Student: The target is a DUF1934 domain-containing protein from Bacillota.

Target sequence: MQENYLISIIGRQNVDGELGEVRVTTVGDYIKKNGKQYIVYKEYDENQTRPRTSILKVEKDKMTMIRGDDDRTRLILENGKRHLCQYDTGFGTMTIGVFTQSLLNELHEKGGVLKASYTLDVNANLSSYNEIAISVKETGLKQNEQEEQALKTKKPIRLKARIRQAPGEQNEEPAGQ

Starting minibinder: NKNIRTIYTIRIKRKFLEKLMEVIREAFKEEFKGRDEKLVYEEVKKAAIKMFAYFNPPYGFDEEDVEIYN

Predicted complex (target, then binder):
Amino acid sequence: MQENYLISIIGRQNVDGELGEVRVTTVGDYIKKNGKQYIVYKEYDENQTRPRTSILKVEKDKMTMIRGDDDRTRLILENGKRHLCQYDTGFGTMTIGVFTQSLLNELHEKGGVLKASYTLDVNANLSSYNEIAISVKETGLKQNEQEEQALKTKKPIRLKARIRQAPGEQNEEPAGQ
Amino acid sequence: NKNIRTIYTIRIKRKFLEKLMEVIREAFKEEFKGRDEKLVYEEVKKAAIKMFAYFNPPYGFDEEDVEIYN
């Protein structure tokens, strides 16, 4: 894994006008294989000693978020279709319905953008409207240069925003707000 | 060793979070019977934040990456 790509993910959720937003900026790999694209990056859980690998498997009208070994927990966004996802809350399992209204795949040879809109139905009592935008672009820096750039940028990551590295790479394509 | 190049920013309206918490509380209310209400509240809040973040790919974040706002 050479981590030559900047990956930016912006997710937004709306429940009756109440908003939530998640932004992730990381480095990882972008792999094209057998007509599909794979966006691969590592995530650390609070108590894990080893990173977990997240894989976004992208097909023409479908994206699968693979973040564990259990197929039932995978979040599947398939244009115009509904899938079920099992989620472990720590108190027990919930079934989440996922219906994808649109998926726009504009990923190409050297990256690009993927956008989706989808509805999550949680326990039939809560529905959220969700949008996700994923941007993939080459960093323009080699691995060593990325590490050197992070070292030159003093601890802005650890002071206020809990940023784990200095930004040696720019997030140039914010998703819709 | 963590991924030193990952930045998380999570912002959630308090009323959104409270709706998620109520869904969890109702779904597993038998699990919470007889337990300390303050501890249950904190555990349900943590679970709601994790569930919210899970639907937007990440789950490697820390509490300090999360802003709950009005």

The structures and binding outcomes here all come from computation, not measurement.

What does the binder substitution R5->A do?

Tutor: Computed binding stays about the same. In its loop, R5 only grazes target E3 and T25 to V27. Alanine makes a backbone hydrogen bond with target L151 instead, with no clear benefit. The starting design remains the template, the best design so far, on which each mutant is built.

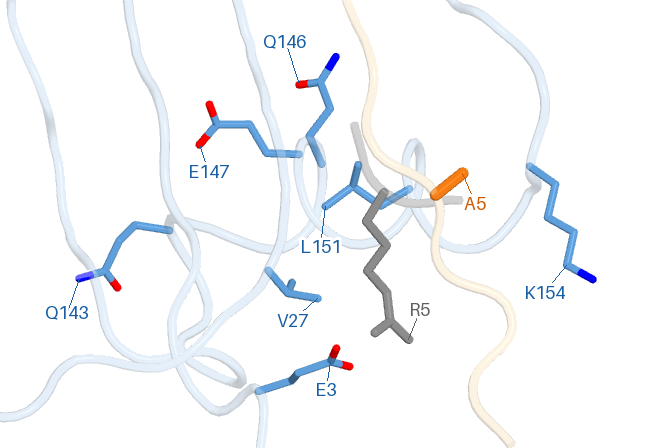
R5->A near target E3, V27 and L151, with the old side chain gray, the new one orange and target residues blue. Dashes in these pictures mark polar contacts in a single prediction; only those that persist from model to model count as bonds in the text.

Student: What about Y54->E, in the second helix?

Tutor: It scores level with the template, so tyrosine stays. Y54 lies against target R67 and Y87 and hydrogen-bonds to R67 and T73. Glutamate gives up R67 and T73 but adds a hydrogen bond to Y87, which may compensate.

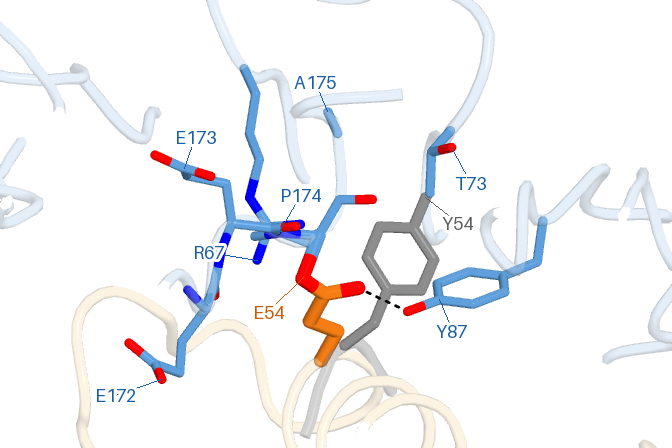
Y54->E with target R67, T73 and Y87.

Student: And F61->N, in the loop after that helix?

Tutor: Predicted binding is essentially unchanged, and F61 is retained. Neither residue holds a steady contact with the target in this comparison, so there was probably little to lose by removing the ring.

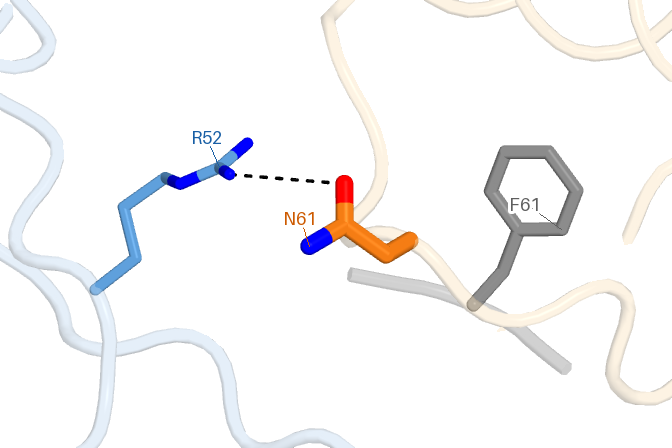
F61->N near target R52, with the old binder laid onto the new pose.

Student: How does Y59->D, in the same loop, fare?

Tutor: This mutant scores about the same and is set aside. Y59 rests against target R52 and R67 and hydrogen-bonds with both, and with target E43. With aspartate the pose shifts and only R52 remains, now in a salt bridge. That charge pairing may offset the lost contacts.

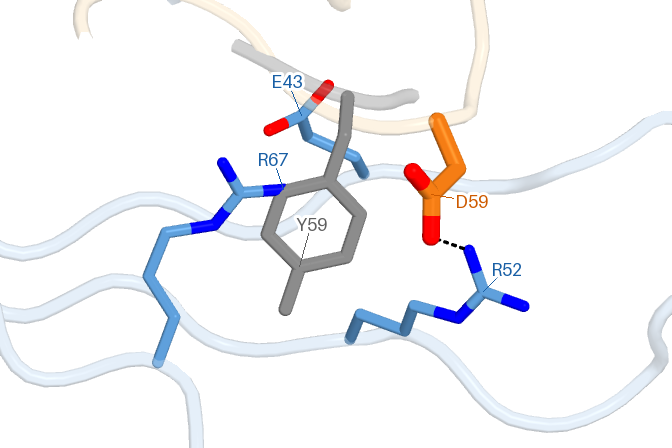
Y59->D with target E43, R52 and R67.

Student: What happens with F16->L, in the first helix?

Tutor: The mutant is predicted to bind more tightly and becomes the template. Phenylalanine touches target Q13, V15, E18, L19 and G20, while leucine keeps V15, E18 and L19. The pose shifts: binder V23 gains target V122, binder F55 gains target Y87, and binder N56 hydrogen-bonds to target N130, although some other contacts go. A smaller side chain that is still hydrophobic may let the rest of the interface settle better.

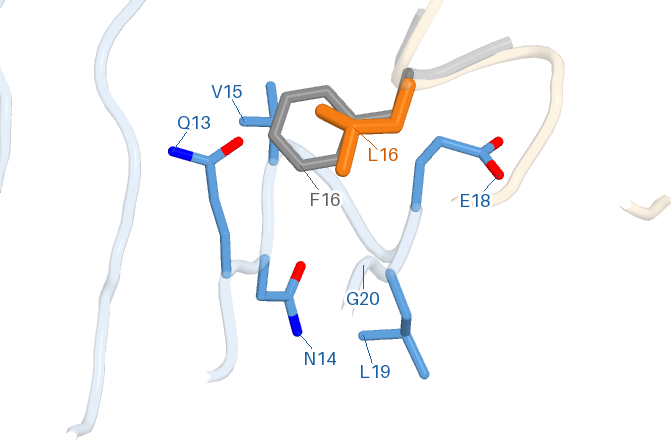
F16->L with target Q13, V15, E18, L19 and G20.

Student: And N3->W, near the binder's N terminus?

Tutor: Computed binding hardly moves, so N3 stays. The asparagine has no stable partner in this template. Tryptophan leans on target K160, but binder G60 loses its hydrogen bond to target E43, and the extra bulk brings no net gain.

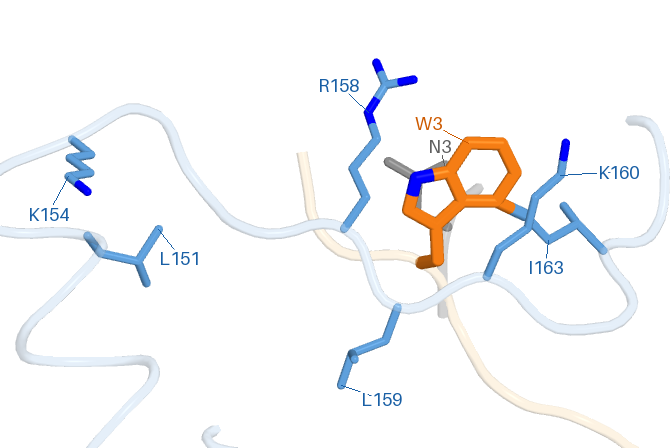
N3->W with target K160 and nearby R158, L159 and I163.

Student: What does F52->D + E67->K do?

Tutor: Computed binding goes down, and neither substitution is kept. F52, in the second helix, covers target Q13, G20, E21 and V22, and aspartate holds none of them. In the second strand, E67 has no steady contact, and lysine merely brushes target E46. The pose shifts, and binder K13 loses its backbone pairing with target L19. Replacing a packed aromatic ring with a short, charged group is the likelier cause, but the substitutions are not tested separately.

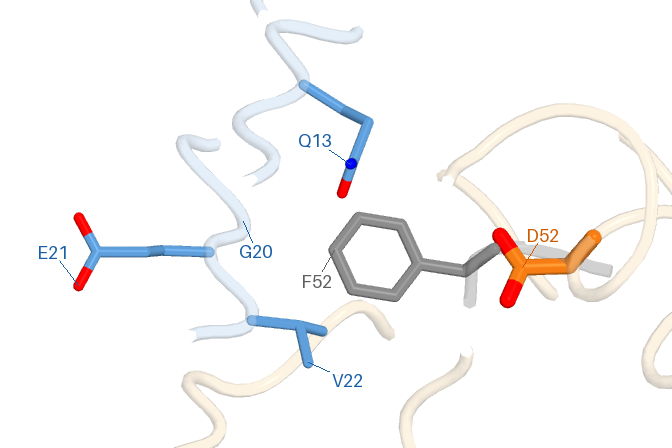
F52->D with target Q13, G20, E21 and V22.

Student: How about F28->H, in the first helix?

Tutor: It scores on a par with the template, which keeps F28. Phenylalanine sits against target T89, F91, G92 and M94. Histidine keeps all but M94 and hydrogen-bonds to T89, while binder A27 picks up M94. A more polar ring seems able to do much the same job.

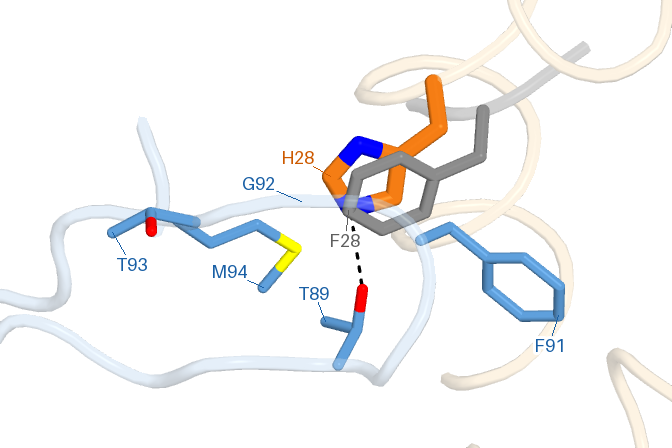
F28->H with target T89, F91, G92 and M94.

Student: And I4->R + R5->Q, in the N-terminal loop?

Tutor: There is no real change in predicted binding, and the pair is dropped. Arginine at position 4 loses isoleucine's faint contact with target V27. Glutamine engages more than R5 does, hydrogen-bonding to target E3 and T26 and lying against V27. The contacts don't explain why that brings no gain.

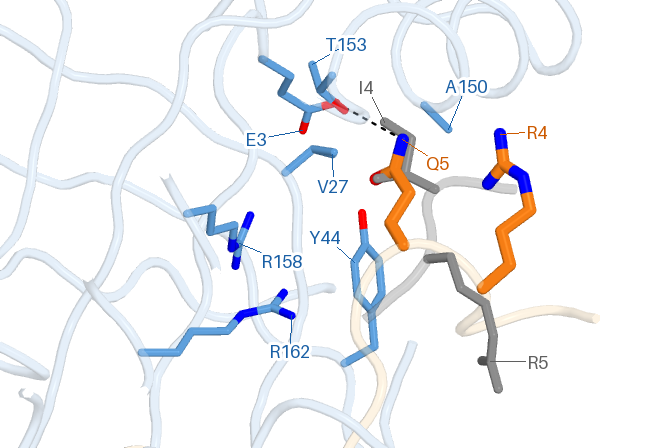
I4->R + R5->Q near target E3, V27 and Y44.

Student: What comes of L20->N, in the first helix?

Tutor: The mutant scores about even, so leucine stays. L20 only skims target Q13 and L126. Asparagine hydrogen-bonds to Q13, but binder V23 loses its hydrophobic contacts with target V122 and L126, and the effects may cancel.

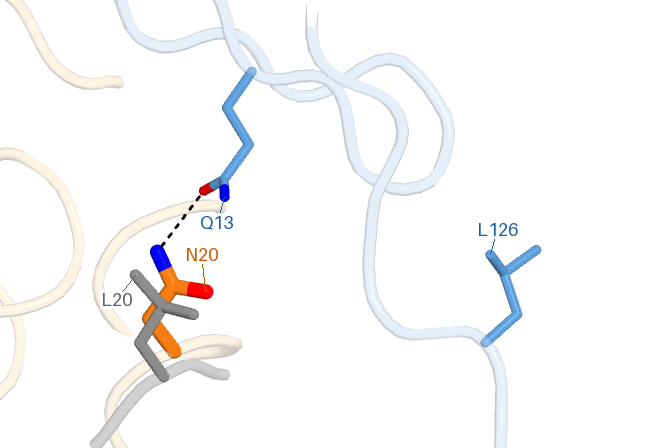
L20->N with target Q13 and L126.

Student: What about Y41->D + P57->G?

Tutor: Computed binding goes up, and both substitutions enter the template. Binder position 41, in the second helix, makes no lasting target contact with either residue. P57, in the following loop, nestles against target M65, L75 and I132, whereas glycine only lightly meets target I9, Y41, M65 and R67. The pose shifts, binder Y54 gains a hydrogen bond to target D69, and binder P58 moves from target I9 and Y41 to V22. Glycine's flexible backbone may let the loop sit better, but neither substitution can be credited alone.

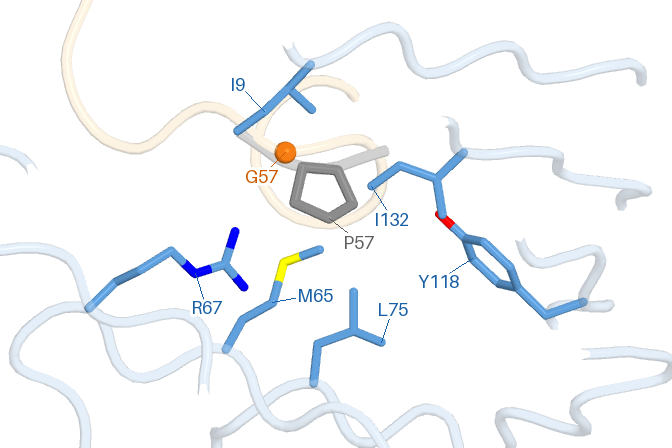
P57->G with target I9, M65, R67, L75 and I132.

Student: And D62->A + E63->R, further along that loop?

Tutor: Predicted binding holds steady, and the template is unchanged. Alanine removes a like-charge pairing between binder D62 and target E46. E63 has no steady partner, and arginine only just reaches E46. Relieving repulsion sounds useful, but it appears to matter little here.

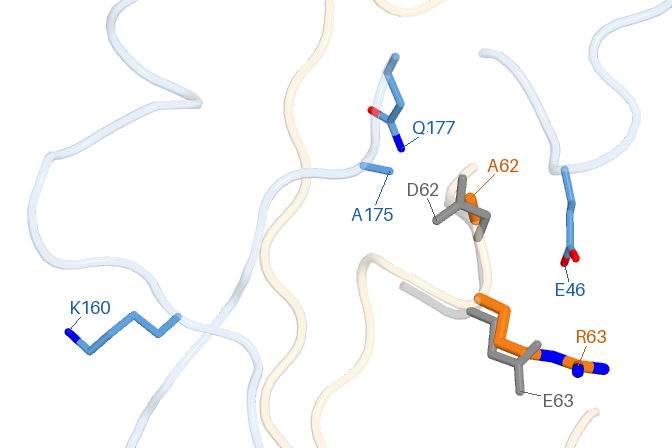
D62->A + E63->R near target E46 and K160.

Student: What does P58->A do in that loop?

Tutor: It scores above the template and is carried forward. Proline presses against target V22 and V24, while alanine has only glancing contact with those and with target E43 and R67. The new contacts lie elsewhere: binder Y8 settles against target E43, and binder N56 hydrogen-bonds to target Q13, though binder E63 also nears the like-charged target E46. Releasing proline's backbone constraint may help the surrounding residues fit.

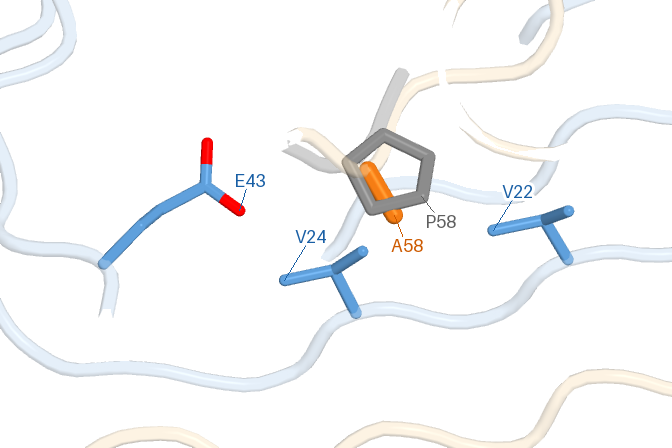
P58->A with target V22, V24 and E43.

Student: How does L20->I compare?

Tutor: Computed binding is much the same, and L20 stays. Both isomers sit at the fringe of target L126. Binder M51 gains target M94 and I96, while binder V23 loses target N123. Together with the asparagine mutant, this suggests that position 20 is tolerant.

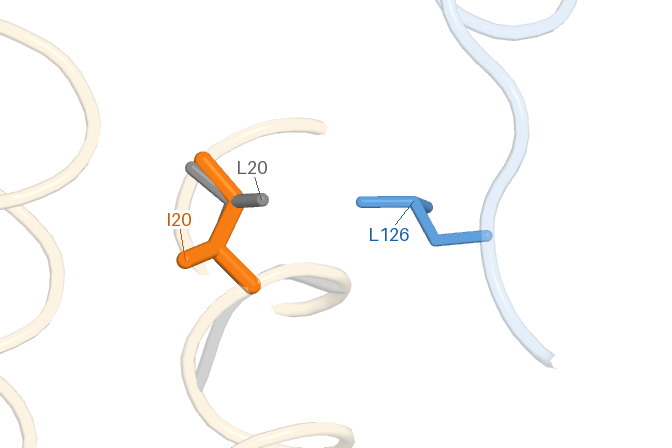
L20->I beside target L126.

Student: And R11->K, in the first strand?

Tutor: It roughly ties with the template and is not adopted. Both residues make the same backbone-to-backbone hydrogen bond with target E21. That bond uses no side-chain atoms, which probably explains the tie.

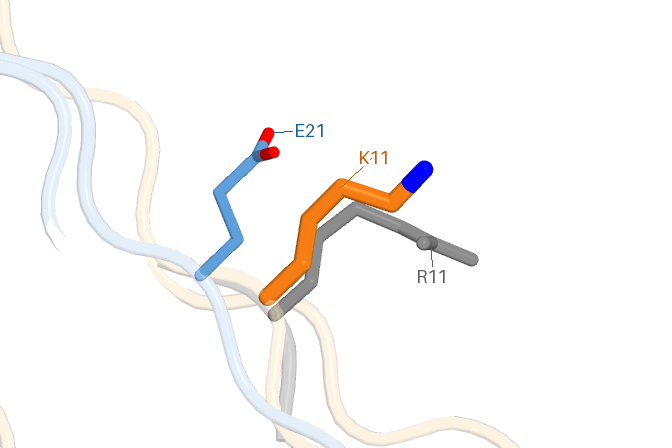
R11->K beside target E21.

Student: Which design is best overall?

Tutor: The one carrying F16->L + Y41->D + P57->G + P58->A. It is predicted to bind far more tightly than the starting design, and its interface is modelled with confidence.

Its sequence is: NKNIRTIYTIRIKRKLLEKLMEVIREAFKEEFKGRDEKLVDEEVKKAAIKMFAYFNGAYGFDEEDVEIYN

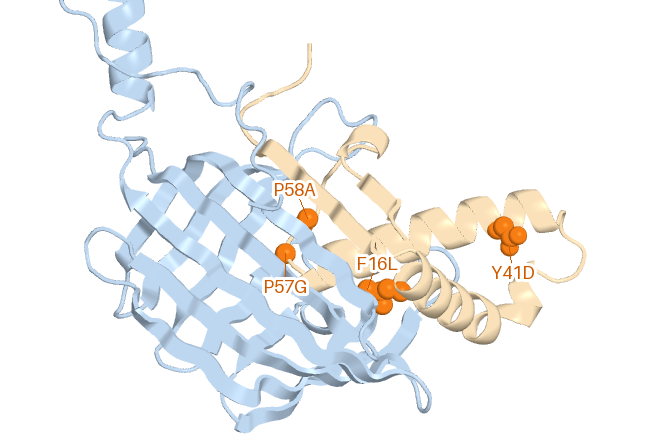
The final complex, with the target pale blue, the binder pale orange and the side chains that differ from the start as orange spheres.

Student: So what does this target want from a binder?

Tutor: The predictions favor a strand, binder I7 to K13, that pairs its backbone with target T25, R23, E21 and L19. Along it, binder Y8 and I10 lay large hydrophobic side chains over target V24 and V22.

The best design also supplies hydrophobic surfaces from both helices. Binder I24, F28, F32, V44 and A47 surround target F91, with histidine tolerated at 28. Binder M51, Y54 and F55 meet target Y87, and F55 also reaches target L75, I96 and L120. Binder F52 sets its ring on target Q13 and G20 to V22, while the polar N56 hydrogen-bonds to target Q13 and N130.

Among the variants, the predictions prefer leucine to phenylalanine at binder position 16, alanine to proline at 58, and glycine at 57, though that is seen only together with aspartate at 41. They advise against aspartate at 52, at least alongside lysine at 67. Adding contacts at the binder's N terminus or easing the repulsion near target E46 brings no predicted advantage.